# Shaping a minibinder against an Aeromonas DUF4054 protein

A phenylalanine projects from a helix of our target, a DUF4054 domain-containing protein from Aeromonas, amid mostly small and polar neighbours. Facing it is an 88-residue minibinder. Every structure and outcome here comes from computation, and none has been measured.

Target sequence: MDITPDIVGHFRASFFGQFGKEDTYPTEKVIFALQEASYETGGSRWGEYGSQTLKQRGMFYLAAHLLTQPTRADLKTTSFGQQYQKLRRRVGMGAIAC

Starting binder: MLDAIRNARNAVRKERRMSREMRRNLRIALRDWIRAAREVYGDEELARRLEEILRAVRREDVDRAIELFEEFIRVAERKMRRGEVNLN

The predicted pose of the binder on its target:
């Protein structure tokens, strides 16, 4: 999916303490992380991007993990990755009613 | 959602000012959080409280925004303990 400025702004606001400042995490880097997370959460069981959907939440936590661990590191090494794993298990355990 | 709102509260408290970038990002997120409160969680009180925060952010009223964030978090945490909503 396309990563819009509004998505980036929402992401930064959701993680203000870590990713709120462009000086530390330039917008281009945030976009790349969100784009990668968007692809990883592309399966139909994640659903569509929307306010507080599994897709949005999964995408945001995975992007946050990637920004702290850019080498595709073990998800359990960050709290963001651990939250993403919890959501992924929900997606894998059962179908999301559409 | 509650963790994101706590992060926003912490950022406003720490800075004690709202930069143009912070205000833009807060306005974007608050619109989304208000929609979620109404449409996903079905809680009109939480939605109205978020609207008050948005108004304070638009006015650049830092002290009021902090107060409203704190009130929202307390109310949301209580509702979650009672099982009335799950924002996580």
């Amino acid at each position: 999916m396309d990563i819009t400025p509004d998505i980036v702004g929402h992401f930064r606001a959701s993680f203000f303490g870590q990713f709120g400042k462009e000086d530390t995490y330039p917008t281009e880097k945030v976009i790349f992380a969100l784009q990668e997370a968007s692809y990883e959460t592309g399966g139909s069981r994640w659903g569509e991007y929307g306010s507080q959907t599994l897709k949005q939440r999964g995408m945001f936590y995975l992007a946050a993990h990637l920004l702290t661990q850019p080498t595709r590191a073990d998800l359990k090494t960050t709290s963001f990755g651990q939250q993403y794993q919890k959501l992924r298990r929900r997606v894998g355990m059962g179908a999301i009613a559409c | 959602m509650l963790d994101a709102i706590r992060n926003a509260r912490n950022a406003v408290r720490k800075e004690r000012r709202m930069s143009r970038e912070m205000r833009r990002n807060l306005r974007i997120a608050l619109r989304d959080w208000i929609r979620a409160a109404r449409e996903v969680y079905g809680d009109e009180e939480l939605a109205r409280r978020l609207e008050e925060i948005l108004r304070a952010v638009r006015r650049e009223d830092v002290d009021r925004a902090i107060e409203l964030f704190e009130e929202f978090i307390r109310v949301a945490e209580r509702k979650m303990r009672r099982g009335e909503v799950n924002l996580n």

The binder presents its first two helices. Its A8, A11, M22 and L26 surround that phenylalanine, target F16, while D32 and W33 hydrogen-bond to target H10. Each mutant is compared with the working design, the best so far. Residues belong to the binder unless marked as the target's.

## The two facing helices

Does A8I+I28V+V40Q help or hurt? It is predicted to hurt. In the starting design, A8 rests on target F16, I28 lies across target D6, G9 and H10, and V40 grazes target S51. The mutant cannot be placed reliably, so its contacts cannot tell us why.

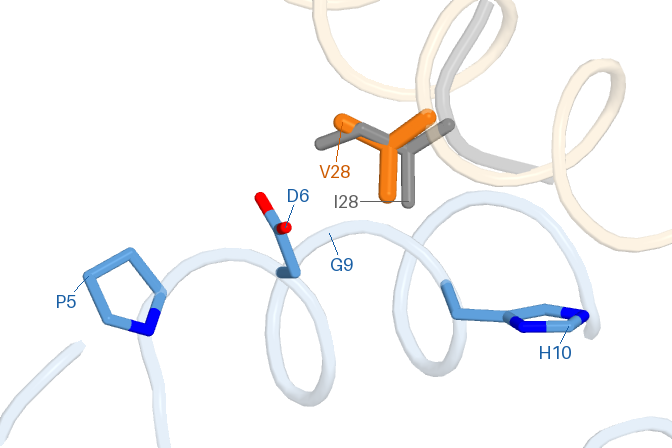
I28V beside target D6, G9 and H10, with the old side chain gray, the new one orange and target residues blue. In every panel, a dashed line is a polar contact in that particular model; the discussion ignores those that don't recur across predictions.

Would N7V+A8F be a step backward? Yes, predicted binding worsens greatly, and no dependable arrangement emerges. Valine cannot supply N7's side-chain hydrogen bond to the backbone of target S14, and a ring at position 8 may crowd target F16.

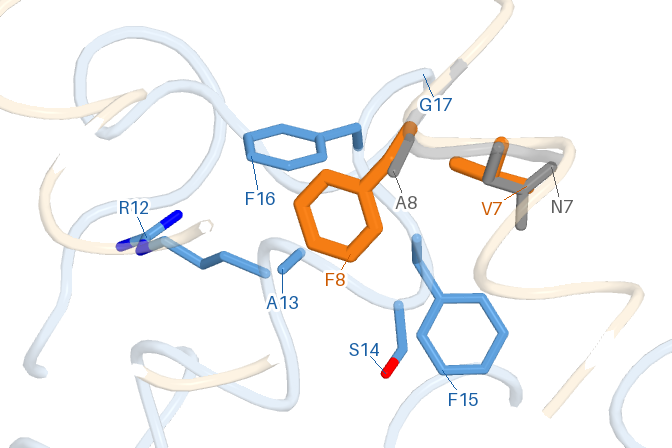
N7V+A8F laid onto the working design's pose, near target S14 and F16.

Does N7R+R31F+A36T represent an improvement? No, a predicted regression, with the docking uncertain. N7's hydrogen bond is again at stake, but so are R31's faint contact with target D6 and A36's fit against target S51 and Q52. We cannot divide the blame.

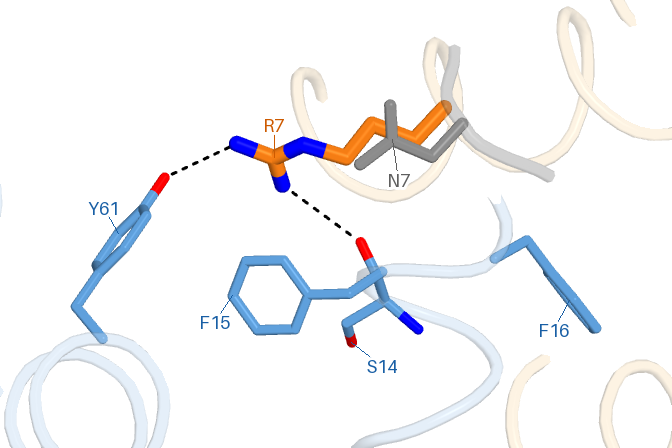
N7R near target S14, F15, F16 and Y61.

How would you describe the impact of A8I+V12L+V40Q? Positive, by prediction, and this becomes the working design. I8 reaches target A13 as well as F16, and L12 meets that ring where V12 had no lasting contact. Q40 only skims target S51 and Q52. Elsewhere, M1 gains a backbone hydrogen bond to target Q52, while D32 loses its bonds to target S51 and Q56.

Our first mutant also carries A8I+V40Q, so the difference lies in adding V12L, keeping I28, or both. Fuller hydrophobic burial of target F16 is a plausible reason.

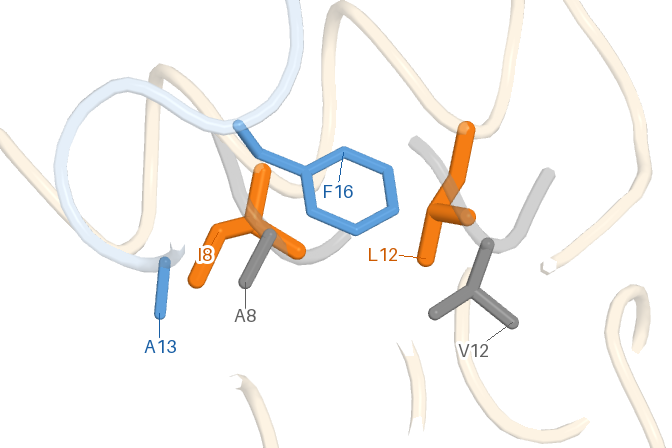
A8I+V12L beside target A13 and F16.

## Around the target's phenylalanine and histidine

Does M22Y+Y41S help or hurt? It hurts, computationally, leaving no clear binding position. M22 nestles against target F16 and K21, where a rigid tyrosine may fit less easily than flexible methionine. Y41 only brushes target Q52, though its loss could also count.

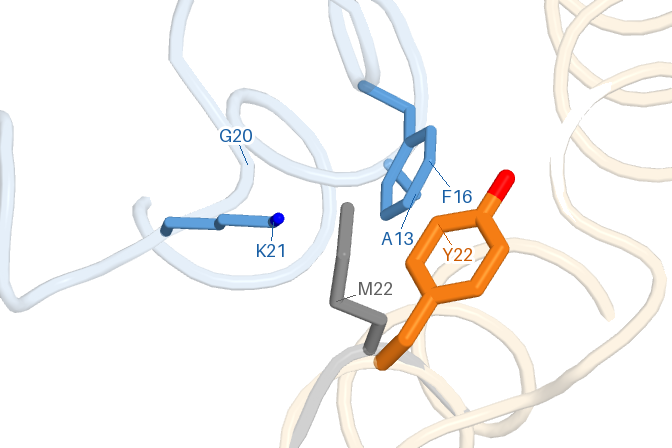
M22Y near target F16, G20 and K21.

Would M18I+W33T set the binder back? Yes, predicted binding falls sharply, and the placement becomes unreliable. M18 hardly reaches target F16, but W33 hydrogen-bonds to target H10 and leans on target Q52. Threonine is probably too short to stand in for that indole.

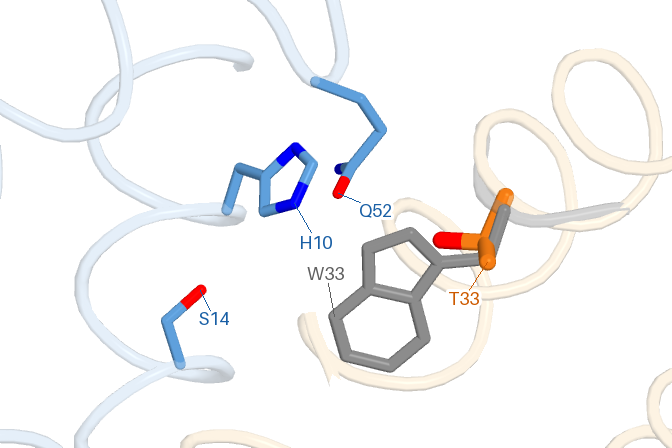
W33T laid onto the working design's pose, near target H10, S14 and Q52.

Is M22K+D32H+W33N an improvement? No, modelled binding regresses, and the binder sits differently. K22 keeps only a trace of methionine's contact with target F16. Both hydrogen bonds to target H10 disappear: H32 lies against target T68 and F80 instead, and N33 grazes target Q18. The new contacts apparently fail to compensate.

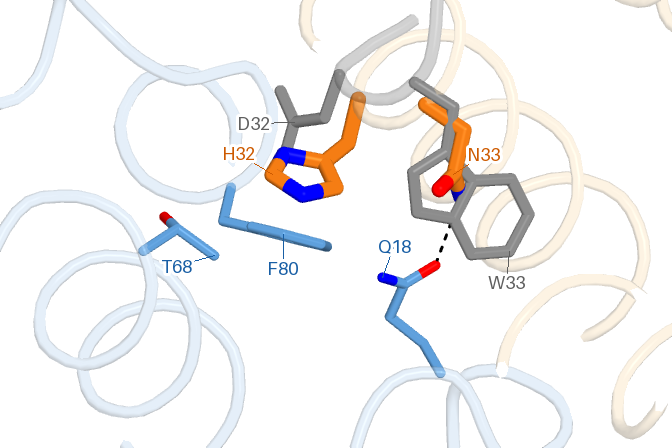
D32H+W33N near target Q18, T68 and F80, with the old binder laid onto the new pose.

What impact would you expect from I8M+A11S+E21P? Strongly negative, the prediction says, with no settled complex. I8 and A11 both touch target F16, which may suit a polar serine poorly. Proline removes E21's like charge near target E22, but it could also disturb the second helix.

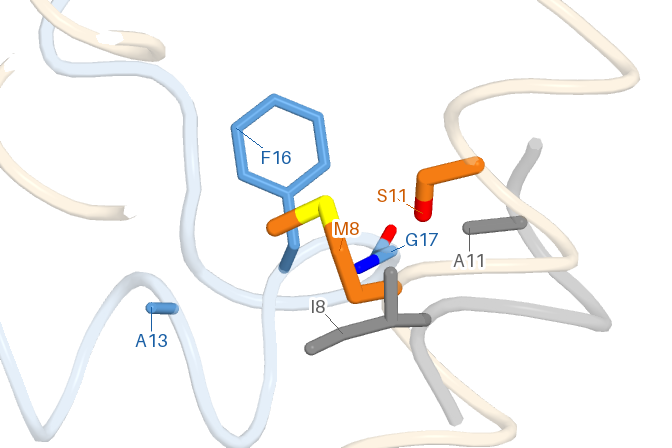
I8M+A11S near target A13, F16 and G17.

Does A11G+A29G help or hurt? It helps predicted binding, and both glycines are carried forward. The alanines pressed against target F16 and H10, respectively, whereas the glycines scarcely touch them. Meanwhile E21 gains a hydrogen bond to the backbone of target E22, I28 regains target G9, and D32 bonds to target S51 again. Glycine usually costs a helix some stability, but removing these methyl groups may let the neighbours settle closer.

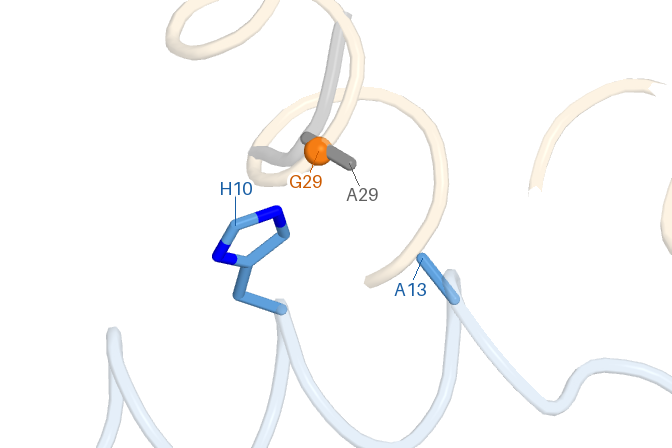
A29G beside target H10 and A13.

## Along the second helix

Would I28D+D32L+A36S be a step backward? Yes, a large one in the prediction, which finds no trustworthy placement. Aspartate puts a negative charge where I28 lay against target D6, and leucine cannot reproduce D32's side-chain hydrogen bond to target S51. Either could matter, as could replacing A36, despite its light contact with target S51 and Q52.

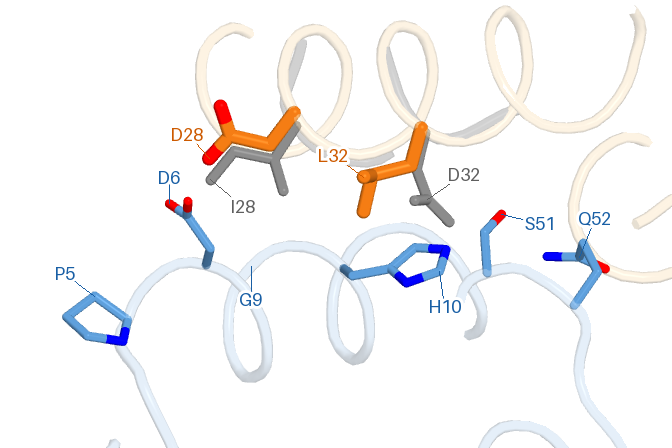
I28D+D32L laid onto the working design's pose, near target D6, H10 and S51.

Does M18L+I28V+F69L represent an improvement? Yes, a large predicted improvement, and all three mutations join the working design. V28 covers target D6, G9 and H10 just as I28 did, and positions 18 and 69 have no persistent target contact before or after. The contacts do not explain this gain. Notice that I28V also appears in our first mutant, so a combination's outcome cannot simply be assigned to each member.

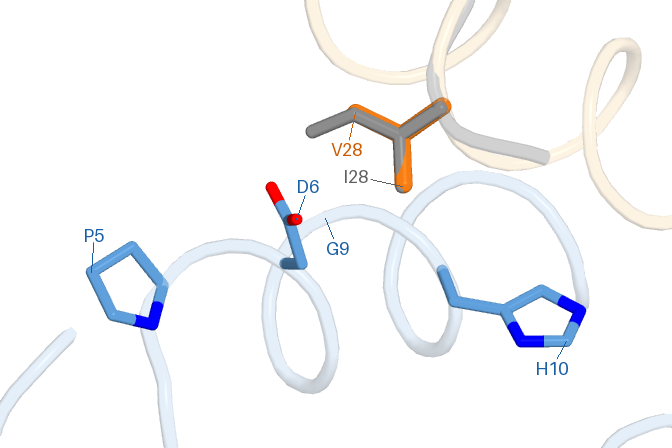
I28V beside target P5, D6, G9 and H10.

How would you describe the impact of N25E+D32E? Very negative, as computed, with the binder's position unresolved. N25 lies against target R12, so glutamate might seem to promise a salt bridge, but no benefit shows in this pairing. Lengthening D32 may spoil its fit against target H10 and S51 even though the charge is preserved.

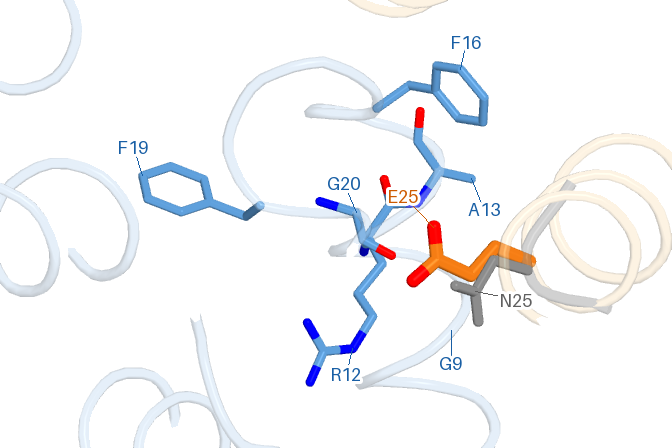
N25E laid onto the working design's pose, near target G9, R12 and A13.

## The hydrophobic patch and the rim

Does M1L+I8L help or hurt? It hurts predicted binding badly. L1 loses M1's backbone hydrogen bond to target Q52. L8 still meets target F16, but N7 switches from the backbone of target S14 to that of target F16 and G17, and V28 leaves target G9. Even these conservative changes seem to shift how the helices sit.

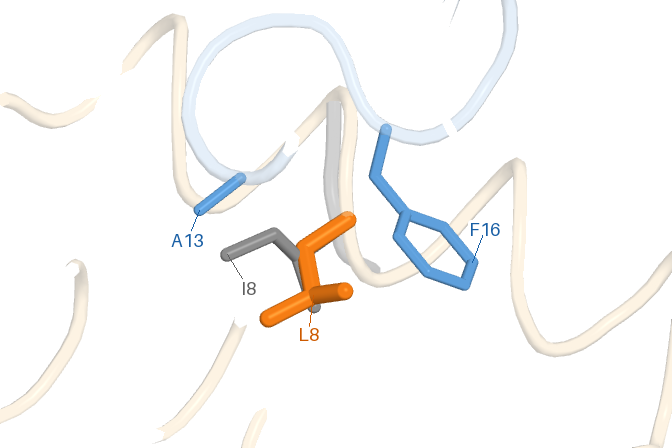
I8L beside target A13 and F16.

Would M1L+I8A+V28E be a step backward? Yes, modelled binding worsens greatly. This time L1 keeps the bond to target Q52, so leucine need not break it. A8 scarcely reaches target F16, E28 replaces valine's packing with a like charge beside target D6, and W33 loses its hold on target H10. Poorer burial and repulsion probably both contribute.

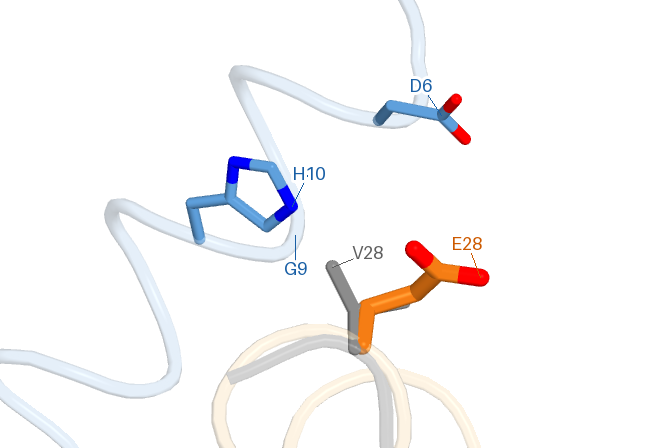
V28E beside target D6, G9 and H10.

Is R35L+N88F an improvement? No, a computed regression. Position 35 has no lasting target contact either way. F88 turns a glancing contact with target R57 into packing and a backbone hydrogen bond, and D32 gains a bond to target H10. These added contacts leave the decline unexplained.

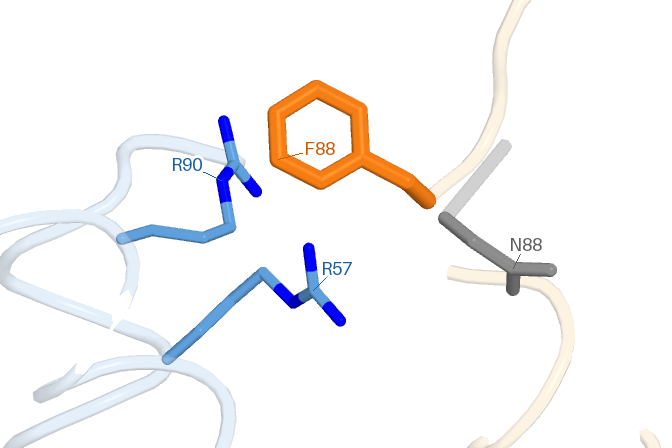
N88F near target R57 and R90.

What is the impact of L12V+Q40R? Negative, according to the prediction. R40 hydrogen-bonds to the backbone of target Q52, which Q40 only skimmed, but D3 loses its bond to target Y61. V12 still touches target F16, though the shorter side chain may cover it less well.

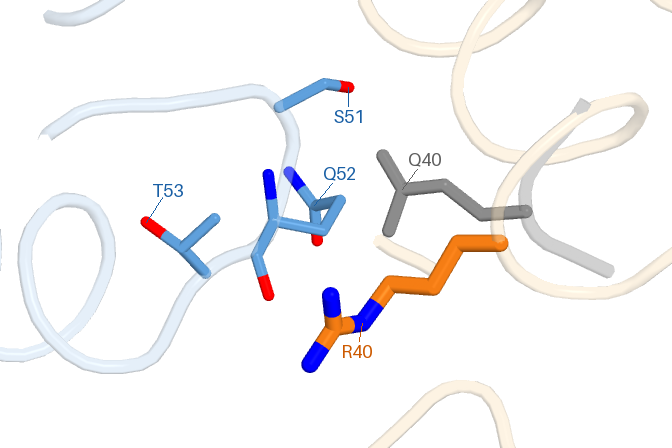
Q40R near target S51, Q52 and T53.

Does I8M+Q40N+N88Y help or hurt? It is expected to hurt. N40 and Y88 turn faint contacts into backbone-mediated hydrogen bonds with target S51 and R57, respectively. However, M8 only grazes target F16, W33 loses packing against target H10, and N7 again leaves target S14. Gains at the rim apparently cannot offset a looser centre.

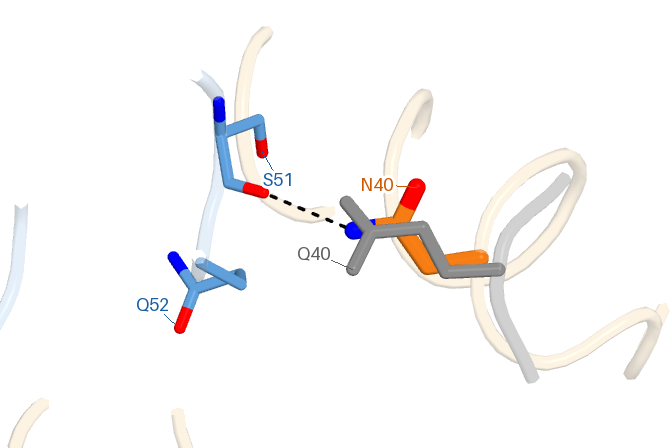
Q40N beside target S51 and Q52.

Would L12Y+N25M set the binder back? Yes, predicted binding is far weaker, with no reliable docking. Tyrosine may be too bulky for L12's place against target F16, and methionine may suit target R12 less well than polar N25 does.

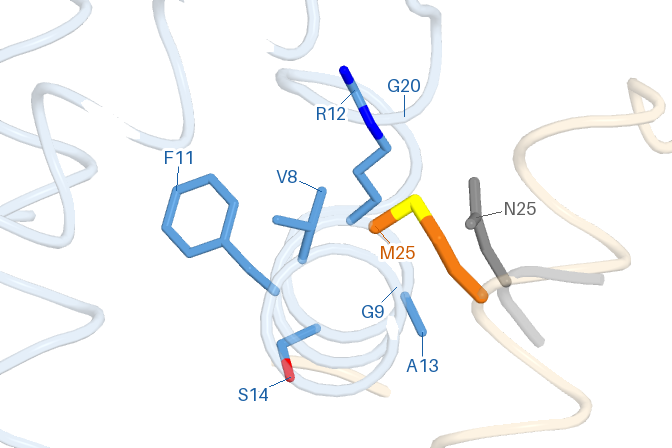
N25M laid onto the working design's pose, near target G9, R12 and A13.

## The whole interface

The best design carries A8I+A11G+V12L+M18L+I28V+A29G+V40Q+F69L. It is predicted to bind far better than the start, and its interface is modelled with confidence.

Final binder: MLDAIRNIRNGLRKERRLSREMRRNLRVGLRDWIRAAREQYGDEELARRLEEILRAVRREDVDRAIELLEEFIRVAERKMRRGEVNLN

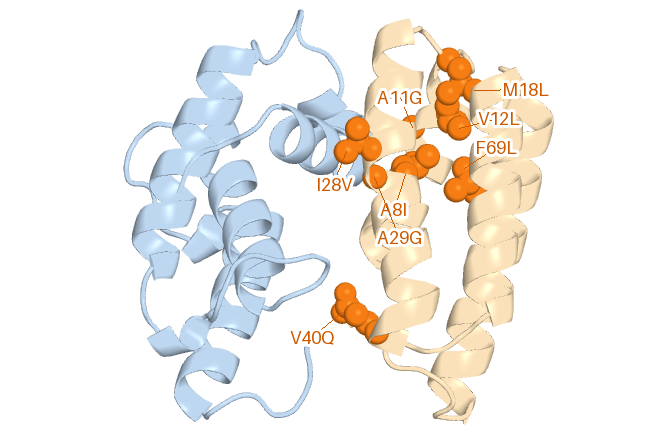
The final complex, with the target pale blue, the binder pale orange and side chains that differ from the start as orange spheres.

So what does this target want? Because the mutations come in groups, each preference is an inference. The predictions favor aliphatic side chains around target F16, supplied by I8, L12, M22 and L26. Around target H10 they favor a compact hydrophobic residue at 28, a short aspartate at 32 that bonds to target S51, and tryptophan at 33 for both packing and hydrogen bonding. Glycines at 11 and 29 are favored as a pair. N7's bond to the backbone of target S14 and E15's salt bridge with target K21 add polar contacts.

The predictions disfavor aromatics at 8, 12 or 22, acids at 28 facing target D6, and replacements of N7, N25, D32 or W33. They also give no reason to trade the fit around target F16 and H10 for extra hydrogen bonds at the rim.